# Side-chain choices in an antibody against a YgiT-type zinc finger protein

A glutamate, set on a strand between a proline and a lysine, marks the centre of this site on a bacterial YgiT-type zinc finger protein. The binder is an antibody Fv that meets the strand with both chains.

Target sequence: MVTTFPKETFIPEKVTYTIEVDGKLIVIENVPARVCLETGEQLFSAETVERIQQLIRNKQKPARVMEVPVFEFA

Starting design: VH: QVQLVQSGAEVKKPGASVKVSCKASGYTFTKHNIHWVRQAPGQGLEWMGYINPRFGTTNYHQNFKDRVTMTRDTSISTAYMELSRLRSDDTAVYYCARPIAANSLTPLMSPWGQGTTVTVSS VL: DIVMSQSPSSLSASVGDRVTITCKSSQSLYDSDFDLDALAWYQQKPGKSPKLLIYWASSRLSGVPDRFSGSGSGTDFTLTISSLQPEDFATYYCQQYYDDATFGQGTKLEIK

This is the structural model for those sequences.
């Protein structure tokens, strides 16, 4: 393959976004992103970031809840 | 190389169960969902559902919801699909496939496993 | 479920021919977050697993020859092979991923 310097390939994808807020794991599904196929890097628009922040700030009722096991090493 | 390698062919009687394995390599197993798709002889592709290997959560197509169980073992980077109460029309090649993008719910699938032939006959 | 209908079910063509395969969905595949249609095309050769060709209706995956092109929007989509090569004789599937994953019934492309 003869190309210019290698470029990262970003494609539009809906992703699962995970963040910790106040010691709780928050999972947001179907978040629009552009994902690098080569590295897995995710890019979010400013609009998407604002939407994520609104969901967290507004404490909207979750679609569903999952259990997360917590272990002590000792 | 990203690769999905499936367990070998199975012959089952009606009413039995089958469990197909899909071993992933060449990437971080927990970063991509695993989808299962089957193909009856001479027929098209039928999506069965997926598992999120990070959380163990699943989404099943309504046609399989009462008979399919998808699981995984993250310690050996392996996903499993179990189909119970087998009928002759469950005879098919069963594929696992991975979305091309990490953490994606979008089933744009590359690569696919090599397929596992399950034959249900008396 | 979104139903995907392909036509034709099969066709015969010669090397060098231009072929067109169509795919219709029972509802729009338009995704307003991306301003794109959630439609993919796969190629499957006998005894082999499917191979992704086209995503988001018209985007060609890296390594797919440029004789393959996708077009259409909403509910109506087309895969075009502009000049058939011997390796293109296969079965082709469209797939929607608007809400889950549903495949068309397939179009078998045979050598004439």
């Amino acid at each position: 393959m003869v190309t210019t310097f290698p470029k990262e390939t970003f494609i539009p994808e809906k992703v699962t976004y995970t963040i910790e807020v106040d010691g709780k794991l928050i999972v947001i599904e179907n978040v629009p992103a552009r994902v690098c196929l080569e590295t897995g890097e995710q890019l979010f628009s400013a609009e998407t970031v604002e939407r994520i922040q609104q969901l967290i700030r507004n404490k909207q009722k979750p679609a569903r809840v999952m259990e997360v096991p917590v272990f002590e090493f000792a | 190389q990203v690769q999905l390698v499936q367990s070998g062919a199975e012959v089952k009687k009606p009413g039995a169960s089958v469990k197909v394995s899909c071993k992933a390599s060449g990437y971080t197993f927990t970063k991509h969902n695993i989808h299962w798709v089957r193909q009856a002889p001479g027929q098209g592709l039928e999506w069965m559902g997926y598992i999120n290997p990070r959380f163990g959560t699943t989404n099943y197509h309504q046609n399989f919801k009462d008979r399919v169980t998808m699981t995984r073992d993250t310690s050996i980077s392996t996903a499993y699909m179990e189909l119970s109460r087998l009928r002759s029309d469950d005879t098919a090649v069963y594929y696992c496939a991975r979305p091309i993008a990490a953490n994606s719910l979008t089933p744009l699938m590359s690569p696919w496993g090599q397929g596992t032939t399950v034959t249900v006959s008396s | 479920d979104i139903v995907m209908s392909q036509s034709p079910s099969s066709l015969s063509a010669s090397v060098g021919d231009r072929v067109t395969i169509t795919c219709k969905s029972s509802q729009s595949l338009y995704d307003s977050d991306f301003d794109l249609d959630a439609l993919a095309w796969y190629q499957q050769k006998p005894g082999k697993s499917p191979k992704l060709l086209i995503y988001w209706a018209s985007s060609r995956l890296s390594g797919v020859p440029d004789r393959f092109s996708g077009s259409g929007s909403g509910t109506d989509f087309t895969l075009t092979i502009s000049s058939l090569q011997p390796e293109d004789f296969a079965t082709y599937y469209c797939q929607q991923y608007y809400d889950d994953a549903t495949f068309g019934q397939g179009t078998k492309l045979e050598i004439k």

All structures and outcomes here are computed predictions, and none has been measured in a laboratory. Numbering runs sequentially along each chain, without an antibody numbering scheme. Binder residues are labelled heavy-chain or light-chain, and each step is compared with the working design, the best variant so far.

## Step 1: light-chain Leu36 to Tyr

Once light-chain Leu36 becomes Tyr, the antibody is predicted to bind far more loosely. This CDR-L1 leucine rests against target Pro12, whereas the tyrosine variant cannot be placed reliably on the target. The ring may be too bulky for the space, and leucine stays.

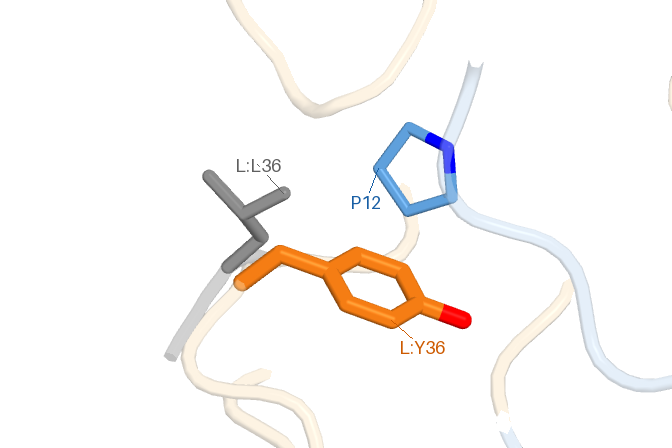
Light-chain Leu36 to Tyr is overlaid on the earlier pose, with the old side chain gray, the new one orange and target Pro12 blue. Throughout, dashed lines are the polar contacts of just the one model drawn; the discussion ignores those that don't recur across predictions.

## Step 2: light-chain Asp100 to Gly

The change here is light-chain Asp100 to Gly, and predicted binding holds about level. Neither residue makes a lasting target contact from this CDR-L3 position. Heavy-chain Leu105 loses touch with target Asn30 at no evident cost, and the change is not kept.

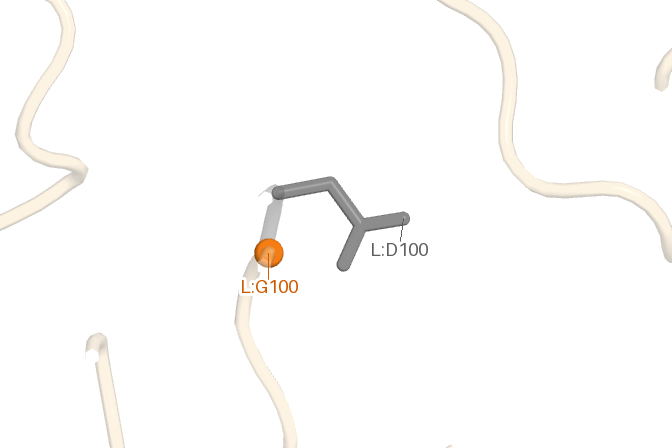
Light-chain Asp100 to Gly is shown with no target residue near enough to draw.

## Step 3: heavy-chain Ile100 to Leu

With heavy-chain Ile100 changed to Leu, the antibody is expected to rank alongside the working design. In CDR-H3, isoleucine spans target Ile11 and Leu37, while leucine reaches only Ile11. Partial coverage of this hydrophobic patch seems sufficient but brings no advantage, so isoleucine remains.

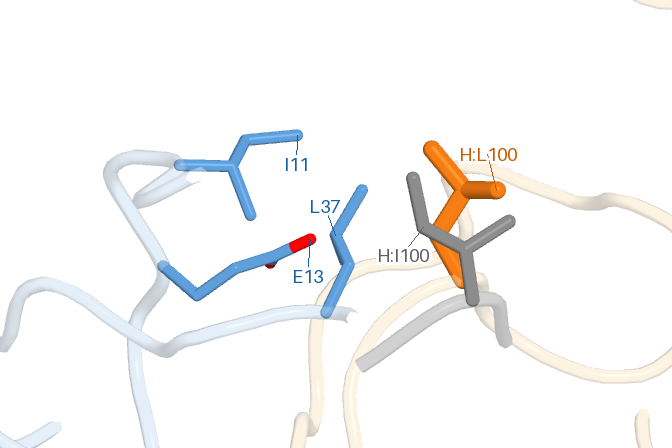
Heavy-chain Ile100 to Leu appears beside target Ile11, Glu13 and Leu37.

## Step 4: light-chain Phe34 to Arg

Against the working design, light-chain Phe34 to Arg loses heavily on predicted affinity. The CDR-L1 phenylalanine lies across target Pro12, Glu13, Lys14 and Pro32, and with arginine no dependable complex emerges. A flexible, charged side chain is probably a poor substitute for a flat ring against prolines, and the change is dropped.

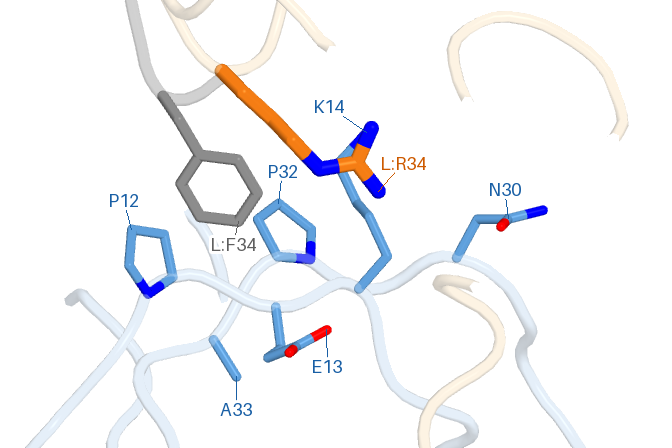
Light-chain Phe34 to Arg is overlaid on the earlier pose among target Pro12, Glu13, Lys14, Asn30, Pro32 and Ala33.

## Step 5: heavy-chain Thr106 to Leu

Heavy-chain Thr106 to Leu is a predicted gain for binding. The CDR-H3 threonine touches target Glu13 and hydrogen-bonds to it. Leucine gives up that bond but lies against both Glu13 and Lys14. Elsewhere, light-chain Phe34 reaches target Ala33, and heavy-chain Ser104 stops packing against Glu13.

Charged residues have nonpolar carbon stems, and covering these may be worth more than the lost bond. The leucine is carried forward.

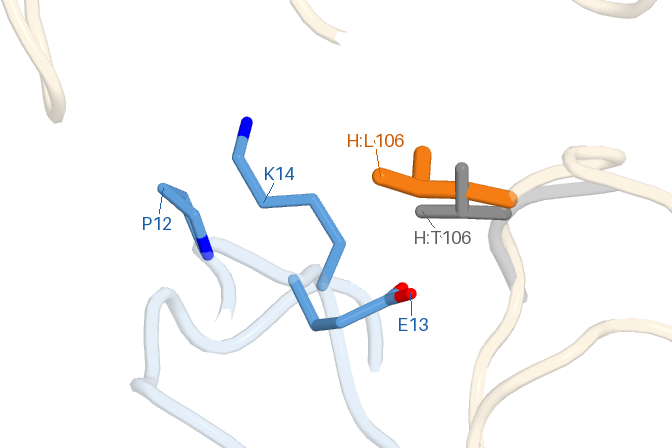
Heavy-chain Thr106 to Leu is shown with target Pro12, Glu13 and Lys14.

## Step 6: light-chain Asp33 to Leu

Once light-chain Asp33 becomes Leu, the modelled antibody holds the target more loosely. The CDR-L1 aspartate touches target Lys14 and Pro32 and forms a salt bridge with the lysine. Leucine keeps only Pro32, and light-chain Phe34 loses target Ala33. The missing charge pair is the likely cost, so aspartate stays.

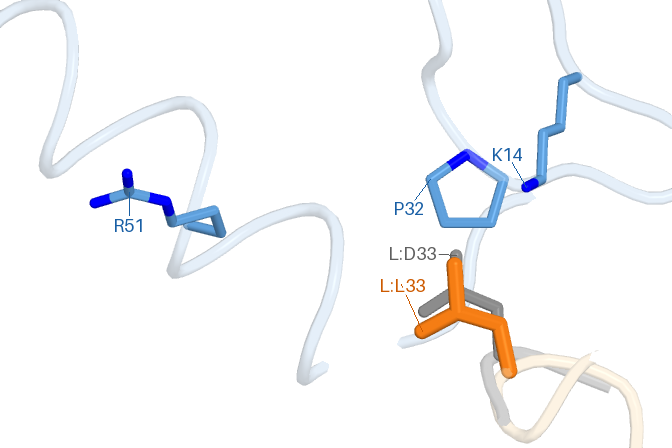
Light-chain Asp33 to Leu appears near target Lys14, Pro32 and Arg51.

## Step 7: light-chain Trp56 to Tyr

For light-chain Trp56 to Tyr, computed binding worsens sharply. The CDR-L2 tryptophan sits against target Pro12 and hydrogen-bonds to its backbone, while the tyrosine variant has no trustworthy placement. Tyrosine's smaller ring and differently positioned donor probably cannot do both jobs. Tryptophan is retained.

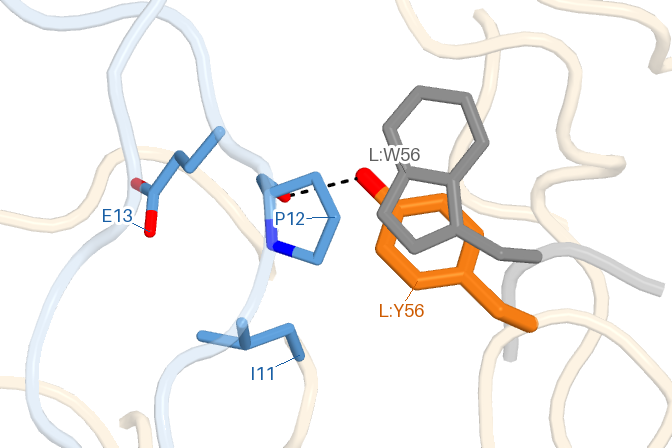
Light-chain Trp56 to Tyr is drawn with target Ile11, Pro12 and Glu13.

## Step 8: light-chain Leu36 to Asn

With light-chain Leu36 changed to Asn, the antibody is predicted to rank far below the working design. Leucine's contact with target Pro12 gives way to an uncertain binding arrangement. Asparagine is similar in size but polar, so this result and the tyrosine one suggest that both fit and hydrophobicity matter. Leucine stays.

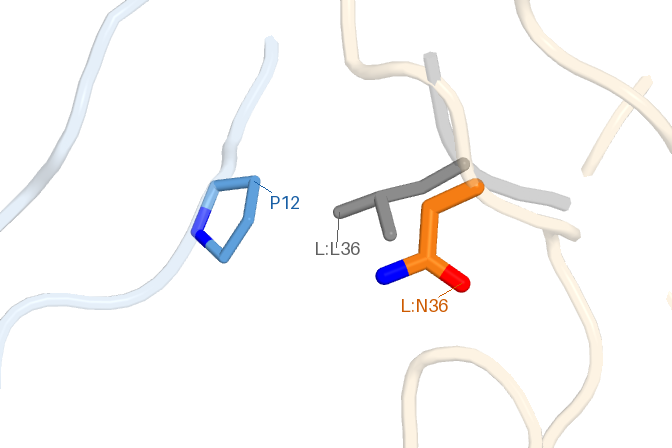
Light-chain Leu36 to Asn is shown next to target Pro12.

## Step 9: light-chain Phe34 to Trp

Against the working design, light-chain Phe34 to Trp wins on predicted affinity. Both rings touch target Pro12, Pro32 and Ala33. Tryptophan trades packing against Glu13 and Lys14 for contact with target Arg34 and a hydrogen bond to the Glu13 backbone.

The indole plausibly suits this surface because it keeps an aromatic face, reaches farther and adds an NH donor. It joins the working design.

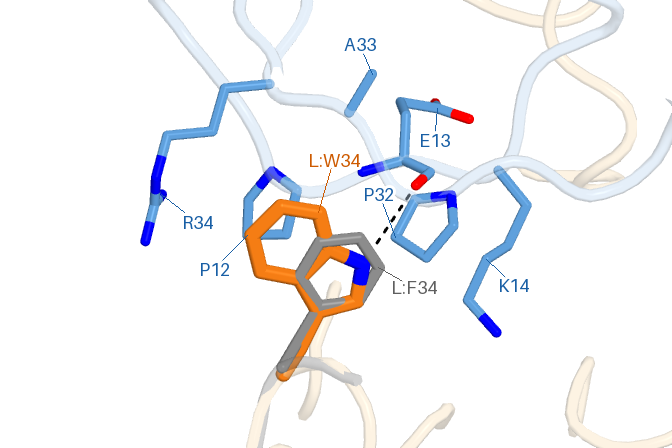
Light-chain Phe34 to Trp appears among target Pro12, Glu13, Lys14, Pro32, Ala33 and Arg34.

## Step 10: heavy-chain Leu106 to Asn

Heavy-chain Leu106 to Asn is a large predicted loss for binding. Leucine covers target Glu13 and Lys14, whereas the asparagine variant yields no convincing complex. Leucine, threonine and asparagine rank in order of decreasing hydrophobicity, which supports the idea that nonpolar surface counts here. Leucine is kept.

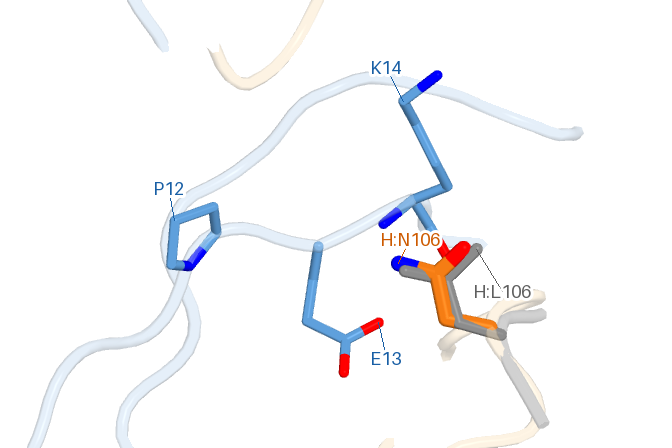
Heavy-chain Leu106 to Asn is overlaid on the earlier pose beside target Pro12, Glu13 and Lys14.

## Step 11: heavy-chain Ile100 to Pro

Once heavy-chain Ile100 becomes Pro, the antibody is expected to bind more weakly. Proline keeps target Leu37 but loses Ile11. Heavy-chain Asn103 and Leu105 now touch target Val15, and heavy-chain Phe55 loses a contact with target Val27. These scattered shifts suggest that proline's constrained backbone reshapes the loop, and the change is set aside.

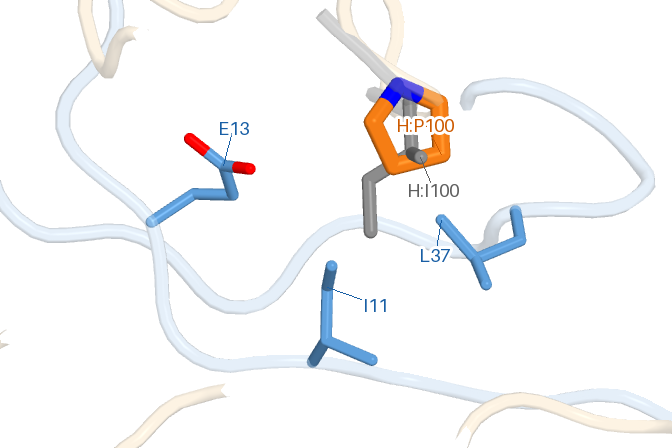
Heavy-chain Ile100 to Pro is drawn with target Ile11, Glu13 and Leu37.

## Step 12: heavy-chain Asn103 to Leu

In the case of heavy-chain Asn103 to Leu, modelled binding is about unchanged. Either residue pairs its backbone with that of target Thr16 through a hydrogen bond. A main-chain contact would explain why this CDR-H3 position accepts both a polar and a nonpolar side chain. Asparagine remains.

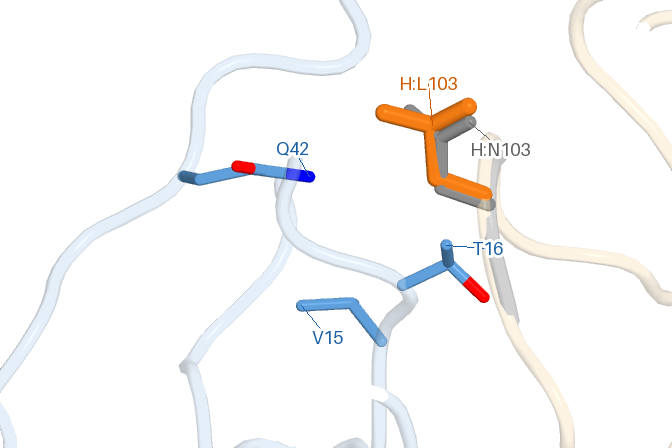
Heavy-chain Asn103 to Leu is shown near target Val15, Thr16 and Gln42.

## Step 13: heavy-chain Ile100 to Arg

With heavy-chain Ile100 changed to Arg, predicted binding falls far below that of the working design. Arginine touches target Leu37 but not Ile11, and a hydrogen bond between light-chain Ser62 and target Lys7 disappears. A long, charged side chain probably sits badly on this hydrophobic patch, and isoleucine stays.

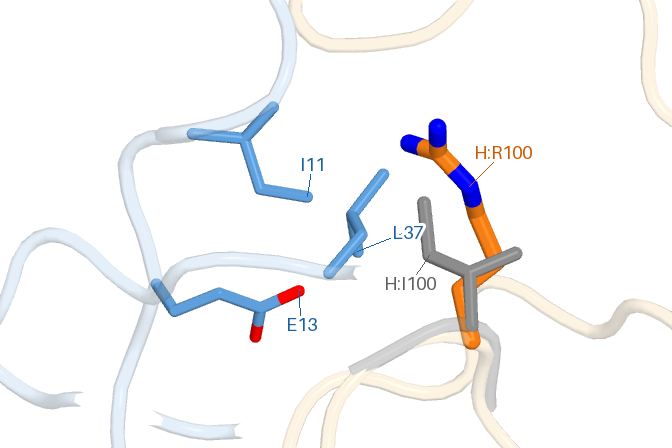
Heavy-chain Ile100 to Arg appears beside target Ile11, Glu13 and Leu37.

## Step 14: heavy-chain Leu105 to Asp

Compared with the working design, heavy-chain Leu105 to Asp comes out ahead on computed affinity. The CDR-H3 leucine makes a main-chain hydrogen bond with target Lys14 and leans on target Glu29 and Asn30. Aspartate gives up Glu29 and keeps the rest. It also touches target Thr16 and hydrogen-bonds to its side chain and to the backbones of Thr16 and Asn30. Farther off, heavy-chain Thr57 meets target Met66.

The carboxylate appears to satisfy polar groups that leucine's side chain cannot, and the change is carried forward.

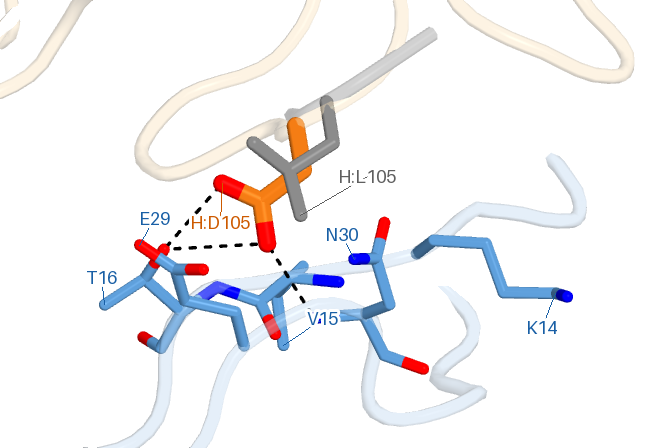
Heavy-chain Leu105 to Asp is shown among target Lys14, Val15, Thr16, Glu29 and Asn30.

## Step 15: heavy-chain Ile100 to Val

Heavy-chain Ile100 to Val is roughly neutral for predicted binding and is not adopted. The shorter valine keeps target Leu37 and loses Ile11, just as proline and arginine do. Their poorer results therefore probably owe more to backbone shape, bulk or charge than to that missing contact.

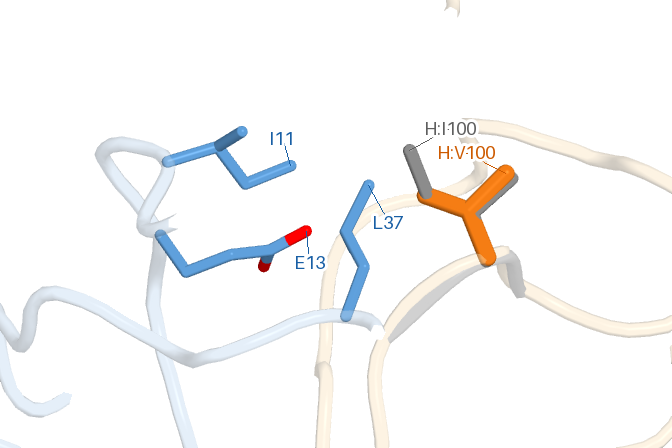
Heavy-chain Ile100 to Val is drawn with target Ile11, Glu13 and Leu37.

## Step 16: heavy-chain Ser104 to Asn

Once heavy-chain Ser104 becomes Asn, the antibody is predicted to bind much more loosely. The CDR-H3 serine hydrogen-bonds to target Glu13, while the asparagine variant settles into no reliable position. Asparagine can also donate a hydrogen bond, so its size or geometry is the likelier problem. Serine stays.

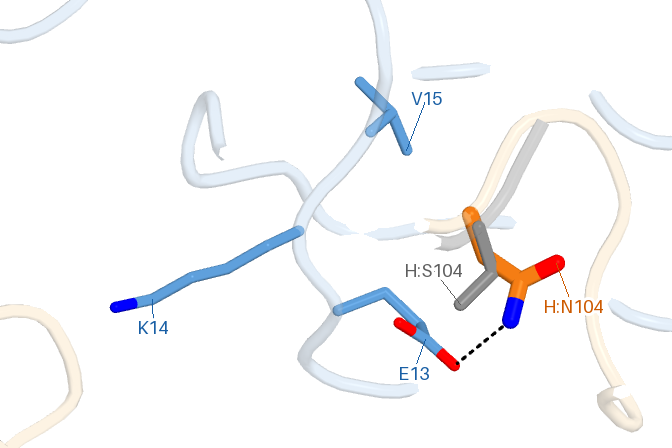
Heavy-chain Ser104 to Asn appears with target Glu13, Lys14 and Val15.

## The resulting design

The best design of the series combines heavy-chain Thr106 to Leu, light-chain Phe34 to Trp and heavy-chain Leu105 to Asp. It ranks far above the start in predicted binding, and its interface is modelled with confidence.

Final design: VH: QVQLVQSGAEVKKPGASVKVSCKASGYTFTKHNIHWVRQAPGQGLEWMGYINPRFGTTNYHQNFKDRVTMTRDTSISTAYMELSRLRSDDTAVYYCARPIAANSDLPLMSPWGQGTTVTVSS VL: DIVMSQSPSSLSASVGDRVTITCKSSQSLYDSDWDLDALAWYQQKPGKSPKLLIYWASSRLSGVPDRFSGSGSGTDFTLTISSLQPEDFATYYCQQYYDDATFGQGTKLEIK

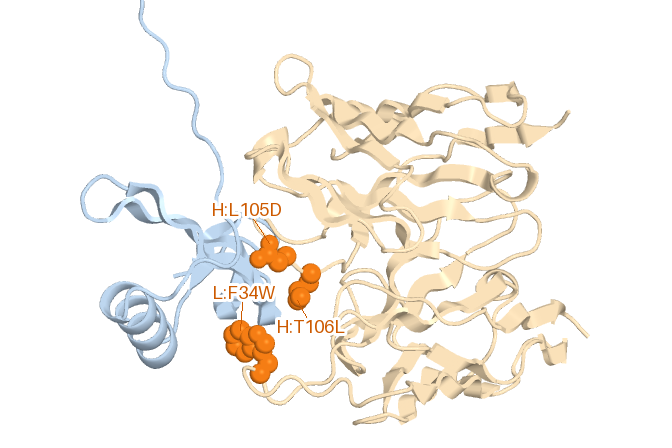
The whole final complex shows the target in pale blue and the binder in pale orange, with side chains that differ from the start as orange spheres.

## What this target wants from a binder

The predictions favor a binder that grips the target strand from Ile11 to Thr16. Around target Pro12 they prefer tryptophans at light-chain 34 and 56, each combining ring packing with a hydrogen bond to the target backbone, and leucine at light-chain 36. Light-chain Asp31 and Asp33 pair with target Lys14, and Asp33 also reaches target Arg51, though only Asp33 is tested here.

In CDR-H3, they favor a small hydroxyl at heavy-chain 104 for target Glu13, a carboxylate at heavy-chain 105 for target Thr16 and Asn30, and a nonpolar side chain at heavy-chain 106 over Glu13 and Lys14. Heavy-chain 100 accepts Ile, Leu or Val, while heavy-chain 103 and light-chain 100 each tolerate the one substitution tried.

On the light chain, the predictions argue against Leu at 33, Arg at 34, Tyr or Asn at 36 and Tyr at 56. On the heavy chain, they disfavor Pro or Arg at 100 and Asn at 104 or 106.